Minibinder variants against a Collinsella histidine phosphatase family protein

Target, a histidine phosphatase family protein from Collinsella: MIVELVRHGATRGTAARRYEGAGSDTPLSEEGARRLEGMDADPSVTVVYTSGMVRCSQTASILFPAARQVVVSGLREMAFGAFEGKSFADLADDASYRAWVEGGCTAPCPGGEDQAGFVRRTVEAFRALADERMRAGDARCVVVAHAGTVRAVASELARPAVAYFDANTPPAGRWTFSWDGAHLAVLGRPERGGGAL

Starting minibinder, 90 residues: SILELIEDIANRVEAKSQLRAFREEFARRLGIKKSQVSYRYFARMVNAYLKGDKEKAFEWFVIIRSPSLDEGEEEDVEFVFGGSVDEEED

Predicted complex (target, then binder):
């Protein structure tokens, strides 16, 4: 089964390097939406799976205008808790943020998720979706989600292995895989530097 | 502390050609794989420190460690020992 993982388009927080996780239901920026509108839409896609966050739904509506949208909430971005909506500049002197970064960003964000829990629930949601769609006989499974969601799925499930920083996905960037029931094989990567979206 | 790690590594860099080896040491001292440390981000972190901008150096470290942040728009920058900061040397 072909799997397409698309990161949502740019928000205002994308350019400002703000943490936008499960606690930030921010829309696309006007520029982000305009750049998506300049891309080729795919009207042949009849169903698209999103995290249910508005930036994913907006992206899916632009790129897949004929598709019914189905929410898979387990595909939402990491919950950043107290860091939601804040940039590095906002957090530079925050003791909890500095401790979190210095510890490798693996500990729980205050009021949020830890990295291991985020990866586990994201991969579980993806496997459940992919297995269900493959059993239904679907030829394609198209997903619009987040940078962290794509990274978690690609780095955990791709064979041969996708290196951690090679799983970086620019706004509107698309990965294409084949799913064999256990692992993903890379068929296509987003362009490096991702086109400025 | 992470700033002490950055300082120890950056102060030993005398040429751009050394960055590959120091990136490997940096990854090892963090307990992570070299593939988890972008050469581009590492080079920018070291260069920022050597230019006296410790806050920018730490920001590059945050980008290396926090996969949920985009790199943003960064202009091509000259490395303090010459050449583009983004070009890896053997």
């Amino acid at each position: 089964m072909i799997v397409e993982l698309v990161r949502h388009g740019a928000t205002r927080g994308t350019a400002a390097r703000r943490y936008e996780g499960a606690g930030s239901d921010t829309p696309l920026s006007e520029e982000g939406a305009r750049r998506l509108e300049g891309m080729d839409a795919d009207p042949s896609v009849t169903v698209v799976y999103t995290s249910g966050m508005v930036r994913c739904s907006q992206t899916a509506s632009i790129l897949f205008p004929a598709a019914r949208q189905v929410v898979v909430s387990g595909l939402r971005e990491m919950a950043f808790g107290a860091f939601e909506g804040k940039s590095f500049a906002d957090l530079a002197d925050d003791a909890s943020y500095r401790a979190w970064v210095e510890g490798g960003c693996t500990a729980p964000c205050p009021g949020g998720e830890d990295q291991a829990g985020f990866v586990r629930r994201t991969v579980e949601a993806f496997r459940a979706l992919a297995d269900e769609r493959m059993r239904a006989g679907d030829a394609r499974c198209v997903v619009v989600a987040h940078a962290g969601t794509v990274r978690a799925v690609a780095s955990e499930l791709a064979r041969p292995a996708v290196a951690y920083f090679d799983a970086n996905t620019p706004p509107a960037g698309r990965w294409t895989f084949s799913w064999d029931g256990a692992h993903l094989a890379v068929l296509g990567r987003p362009e490096r530097g991702g086109g400025a979206l | 502390s992470i700033l002490e790690l950055i300082e120890d590594i950056a102060n030993r860099v005398e040429a751009k050609s050394q960055l590959r080896a120091f990136r490997e040491e940096f990854a090892r001292r963090l307990g992570i794989k070299k593939s988890q440390v972008s050469y581009r981000y590492f080079a920018r972190m070291v260069n920022a420190y050597l230019k006296g901008d410790k806050e920018k150096a730490f920001e590059w470290f945050v980008i290396i460690r926090s996969p949920s942040l985009d790199e943003g728009e960064e202009e091509d920058v000259e490395f303090v020992f010459g050449g583009s900061v983004d070009e890896e040397e053997d």

In the starting model, binder helix 4 lay across Phe88, Arg98, Val101 and Glu102 of the target, and the beginning of helix 1 also met Glu102. The loop after helix 4 ran past the target's Tyr19, Phe80, Arg151 and Tyr164 and brought acidic side chains up to its Arg7 and Arg17. All structures here were modelled, and every verdict on binding is a prediction drawn from them, not a measurement. Each design was made from the incumbent, the best sequence so far, and compared with it.

Carrying E59D/F61H/I63T, the binder was predicted to attach far less firmly. In helix 4, Glu59 had formed a salt bridge with target Arg17 and rested on target Phe88, Phe61 had covered target Val101, and Ile63 had grazed Arg17. The variant could not be placed reliably on the target. A shorter acid and two more polar side chains may have spoiled this face of the helix, but no single substitution can be blamed.

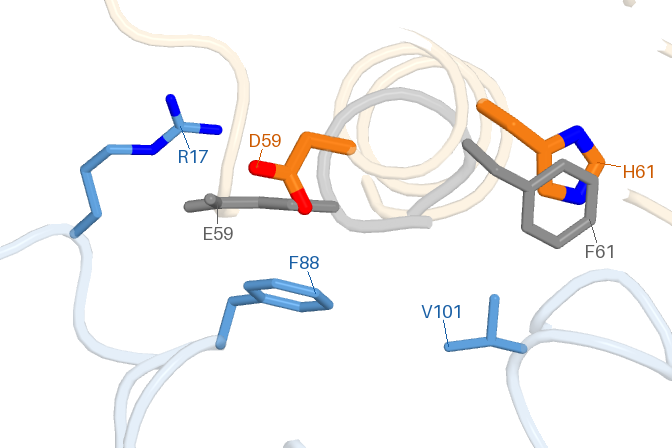
E59D and F61H by target Arg17, Phe88 and Val101, with old side chains gray, new ones orange and target residues blue. In every panel, a dashed line is a polar contact in that particular model; only those that persist from model to model count as bonds in the text.

S68H left the modelled hold on the target about as it was. In the loop after helix 4, histidine kept the serine's contact with target Phe80 and also reached target Tyr19 and Trp100. Binder Ser66 lost its hydrogen bond to Tyr19, which may have offset the added packing.

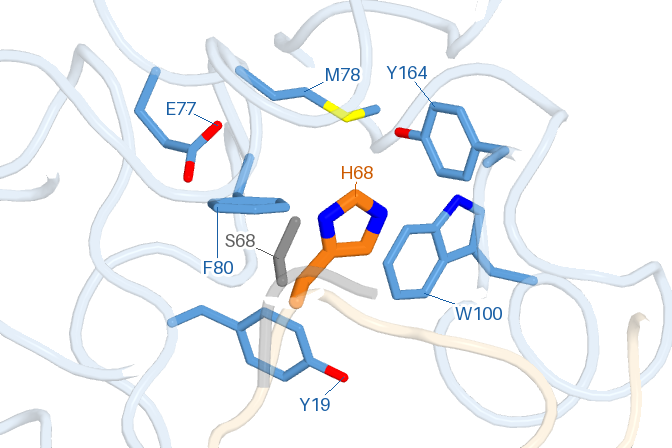
S68H among target Tyr19, Phe80, Trp100 and their neighbors.

The predicted grip of the R23K variant neither tightened nor loosened. Neither arginine nor lysine at this helix 2 position made lasting contact with the target.

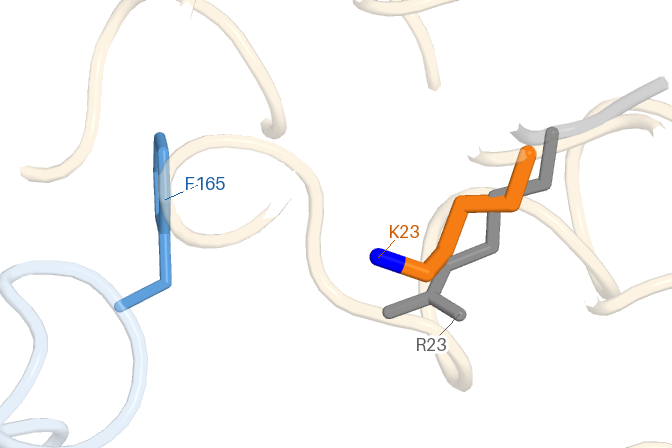
R23K with target Phe165.

For S66F, the computed outcome was strongly positive for binding, and this design became the incumbent. The serine, just past helix 4, had hydrogen-bonded to target Tyr19, whereas phenylalanine nestled among the target's Met78, Phe80, Trp100, Cys105 and Gln115. The binder shifted, gaining hydrogen bonds from its N-terminus to target Glu102 and losing the salt bridge from its Glu59 to target Arg17. Burying a ring in a largely hydrophobic pocket probably outweighed the lost polar contacts.

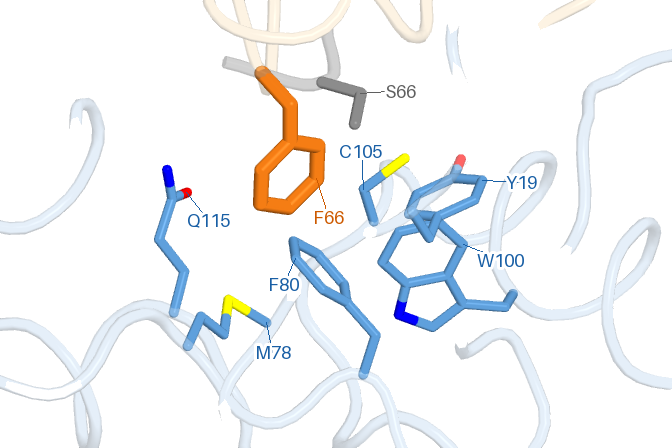
S66F with target Tyr19, Met78, Phe80, Trp100, Cys105 and Gln115.

Next to the incumbent, the F61Y variant was predicted to bind worse. Phe61 in helix 4 had lain against target Val101 and Gly104, and tyrosine kept only Val101. The binder moved, and its Ser1 and Leu3 lost their hydrogen bonds to target Glu102. The added hydroxyl may have been hard to accommodate on this nonpolar patch.

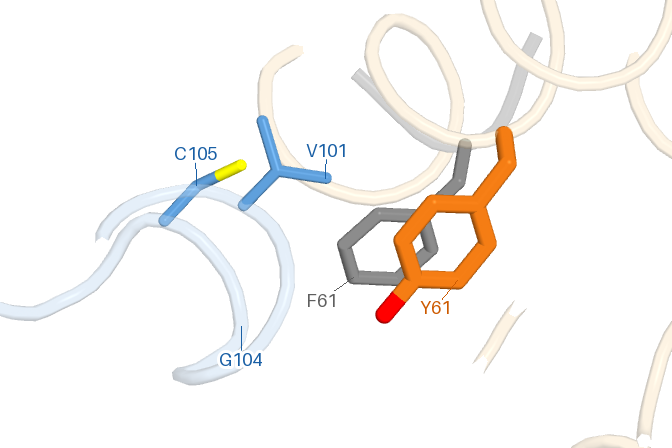
F61Y beside target Val101, Gly104 and Cys105.

With L3Q/S35D/F58R, the binder was expected to attach more firmly, and all three substitutions were carried forward. Gln3 in helix 1 kept the backbone hydrogen bond to target Glu102. Asp35, in a loop, touched target Ala163 as serine had and added a backbone-to-backbone hydrogen bond with target Phe165. In helix 4, Arg58 gave up the phenylalanine's packing against target Arg98, Val101 and Glu102 and sat near the like charge of Arg98. That looked unfavorable, so the contacts did not readily explain the gain.

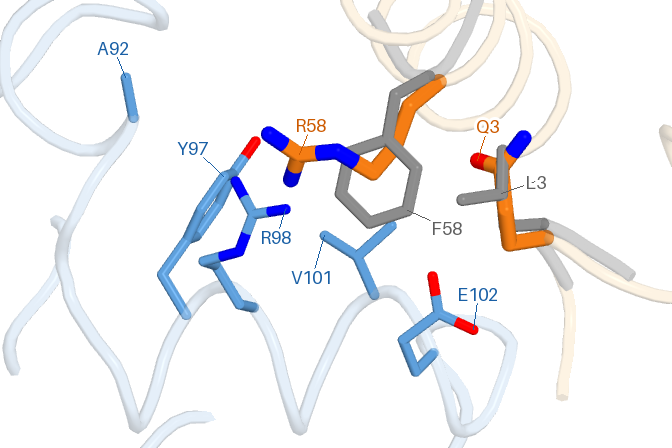
F58R and L3Q near target Arg98, Val101 and Glu102.

A21E left the predicted hold essentially unchanged. This helix 2 position had no steady partner on the target before or after the charge was added.

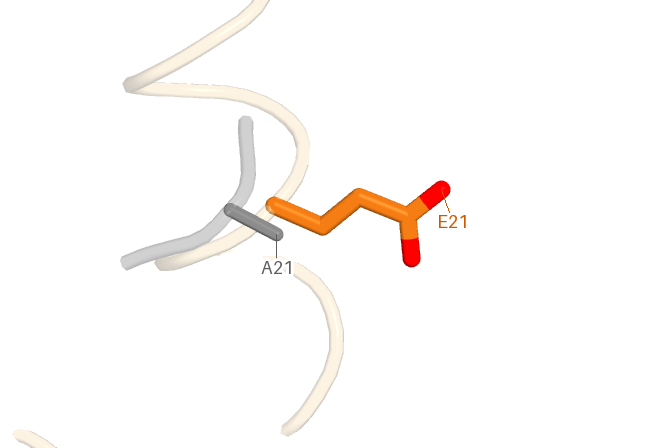
A21E, with no target residue near enough to draw.

The modelled grip of the P67Y variant loosened. The loop proline had rested against target Arg151 and Tyr164. Tyrosine kept both, reached target Phe165 and Asn168, and made a backbone hydrogen bond to Arg151. However, binder Ile63 and Leu69 came off target Phe88, and binder Arg65 lost a hydrogen bond to target Gln115. Proline's rigidity may have held its neighbors in place.

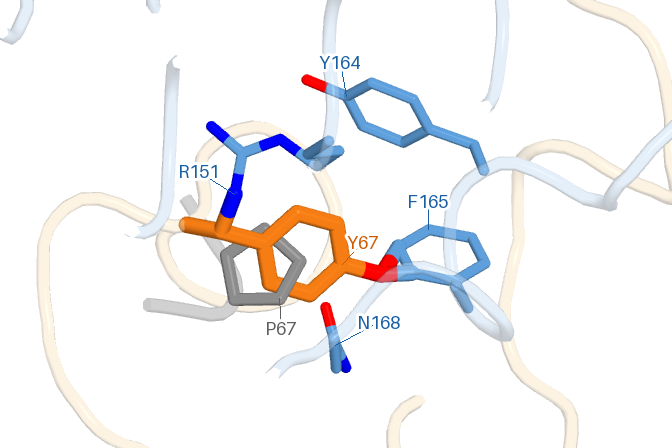
P67Y against target Arg151, Tyr164, Phe165 and Asn168.

Computed against the incumbent, E74M came out flat for binding. The loop glutamate had formed a salt bridge with target Arg17, while methionine found no stable contact, so this ion pair appeared dispensable.

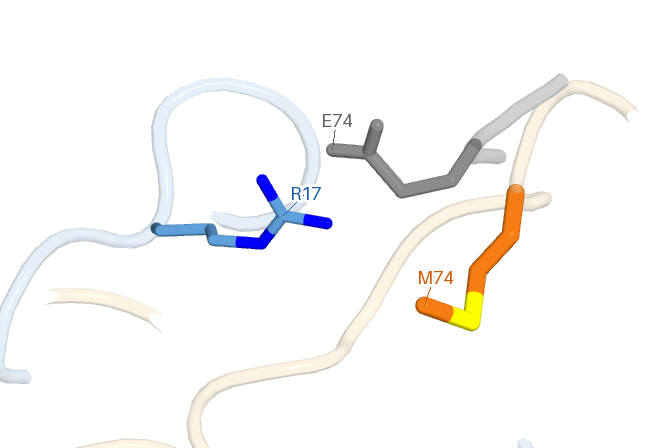
E74M with target Arg17.

Compared with the incumbent, the I2H variant was predicted to bind far worse. At the start of helix 1, Ile2 had fitted against target Glu102 and Gly104 and hydrogen-bonded to Glu102 through its backbone. Histidine kept much of this, touched target Gly103 and bonded its side chain to the target backbone, while binder Arg65 lost a backbone hydrogen bond to target Gln115. The contacts hardly explained so large a drop, though burying a polar ring may have been costly.

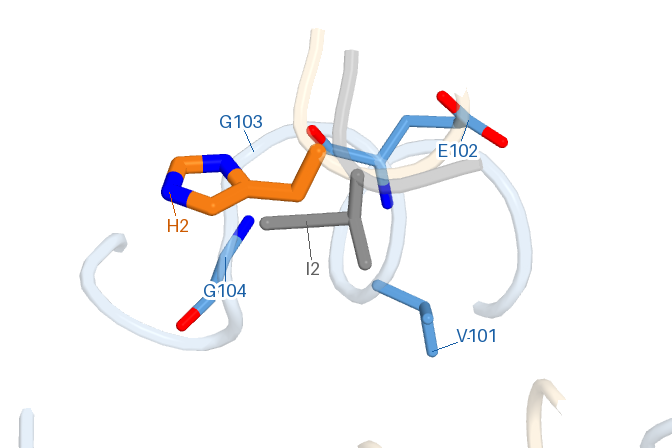
I2H beside target Val101, Glu102, Gly103 and Gly104.

Carrying D35L, the binder was expected to attach with about equal firmness. Leucine stayed against target Ala163 but lost the backbone pairing with target Phe165, while binder Pro67 gained a backbone hydrogen bond to target Asn168. This loop position apparently did not need an acid.

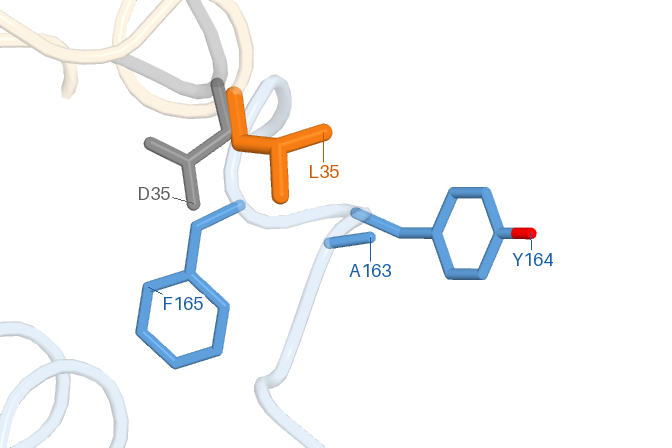
D35L by target Ala163, Tyr164 and Phe165.

I2V/Q36F/E71Q left the computed hold much as it was. Val2 retained the backbone hydrogen bonds to target Glu102 but no longer reached target Gly104. In the loops, Phe36 kept the glutamine's contact with target Tyr164 and added target Ser155 and Arg151, while Gln71 leaned on target Arg17, giving up the glutamate's salt bridge to target Arg7 and contact with target Thr14. The effects may have been small or may have cancelled.

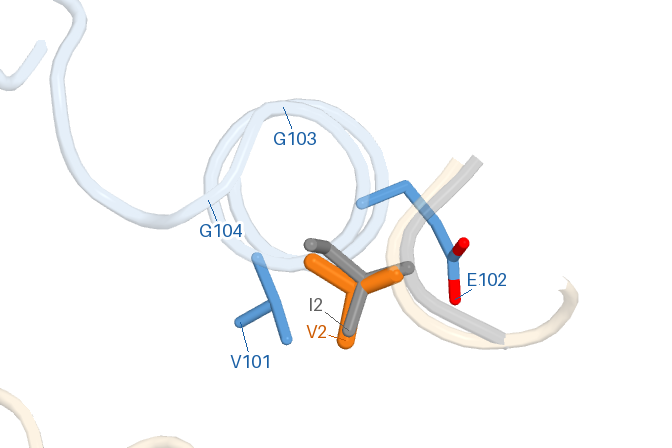
I2V beside target Val101, Glu102, Gly103 and Gly104.

The predicted grip of the F66H variant loosened sharply. Histidine occupied the same pocket but lost contact with target Phe80, and binder Ile2, Asp35 and Arg65 each lost an interaction too. Since serine had also fared far worse than phenylalanine here, the pocket seemed to favor hydrophobic bulk, which a smaller polar ring could not supply.

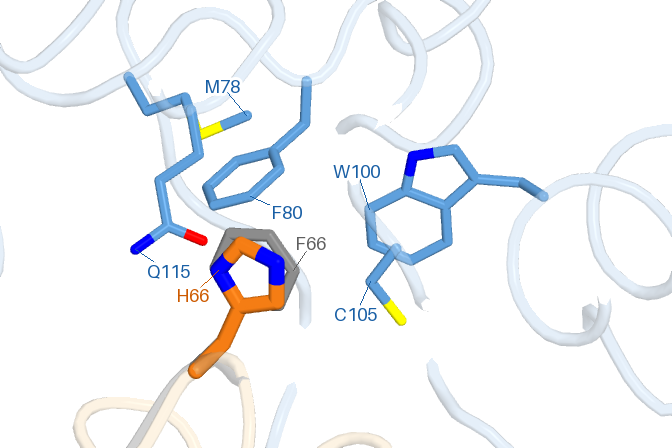
F66H among target Met78, Phe80, Trp100, Cys105 and Gln115.

For F61V, the computed outcome was negative for binding. Phe61 had spanned target Val101, Gly104 and Cys105, whereas valine made no lasting contact. It was probably too short to reach them from helix 4.

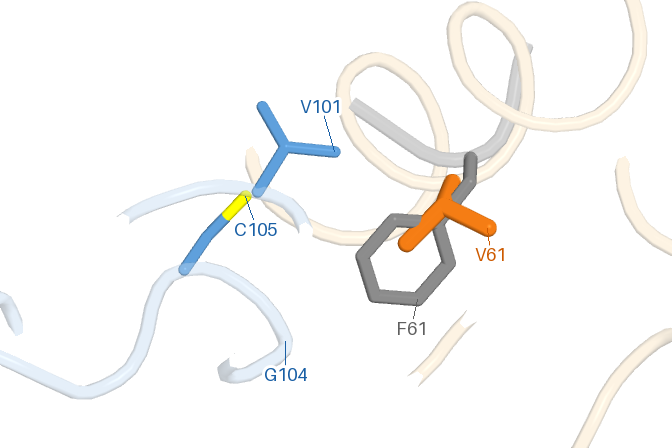
F61V opposite target Val101, Gly104 and Cys105.

Next to the incumbent, the S38T variant was predicted to bind about equally well. The loop serine had rested on target Phe165, which threonine only brushed, and binder Pro67 slipped off target Tyr164 at no evident cost.

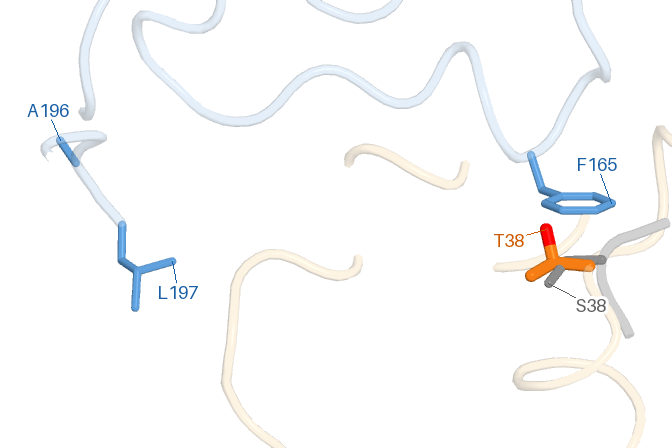
S38T near target Phe165, Ala196 and Leu197.

With K34L, the binder was predicted to attach more firmly, and this design became the incumbent. Lysine and leucine at this loop position both merely skimmed target Phe165. Elsewhere, binder Ser68 gained a hydrogen bond to target Arg151, and binder Leu69 lost a backbone one to target Arg17. The local contacts did not explain the improvement, which may have been indirect.

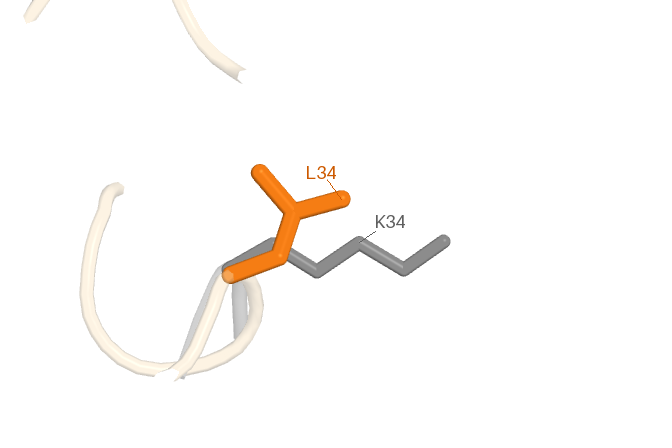
K34L, with no target residue close enough to show.

Q3L/G72F/S84D left the expected hold about where it was. Leu3 kept the backbone hydrogen bond from helix 1 to target Glu102. Among the loop residues, Phe72 met target Ala15 and Arg17 where glycine had made no steady contact, and position 84 stayed out of the interface. The extra packing brought no net benefit in this combination.

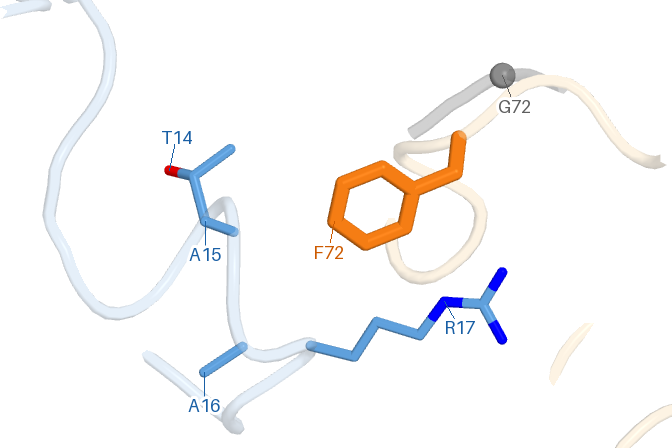
G72F beside target Thr14, Ala15, Ala16 and Arg17.

The modelled grip of the D70G variant neither tightened nor loosened. Glycine removed the loop aspartate's salt bridge to target Arg17, and binder Ser68 lost its hydrogen bond to target Arg151. Binder Glu73 paired with Arg17 instead, which suggested that neighboring acids could cover for one another.

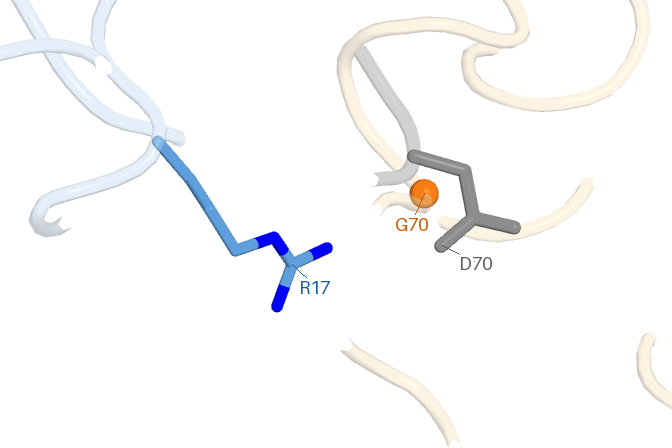
D70G with target Arg17.

The best design overall carried L3Q/K34L/S35D/F58R/S66F and was predicted to bind far better than the start, through a confidently modelled interface. Its sequence was: SIQELIEDIANRVEAKSQLRAFREEFARRLGIKLDQVSYRYFARMVNAYLKGDKEKAREWFVIIRFPSLDEGEEEDVEFVFGGSVDEEED

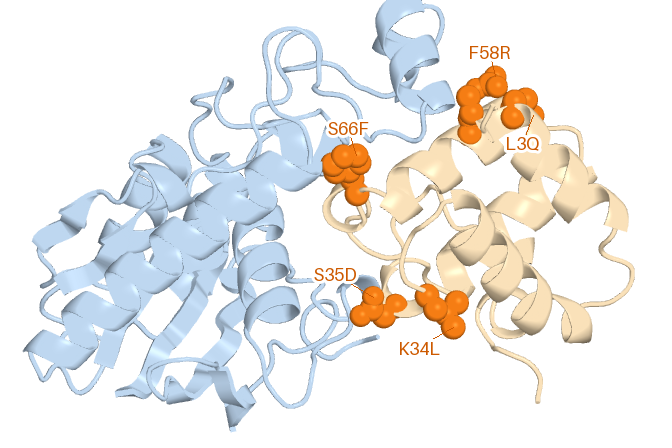
The whole final complex, with the target pale blue, the binder pale orange and the side chains that differ from the start as orange spheres.

The predictions favored, above all, a large hydrophobic ring at binder position 66, filling the pocket lined by target Met78, Phe80, Trp100 and Cys105. They also favored phenylalanine at binder position 61 against target Val101 and Gly104, proline at 67 against target Arg151 and Tyr164, and an aliphatic side chain at 2, where the binder backbone paired with target Glu102. Isoleucine served there, and valine was tolerated alongside other substitutions. Leucine was preferred to lysine at 34, and L3Q/S35D/F58R helped as a set, although neither Gln3 nor Asp35 appeared essential.

The models were forgiving at binder positions 21, 23, 38 and 68, and either Asp70 or Glu74 of the binder could give up its salt bridge to target Arg17. They disfavored serine or histidine at 66, histidine at 2, tyrosine or valine at 61, tyrosine at 67, and the combined E59D/F61H/I63T change to helix 4. Overall, the predictions favored well-fitted nonpolar side chains at a few anchor positions over simply adding contacts.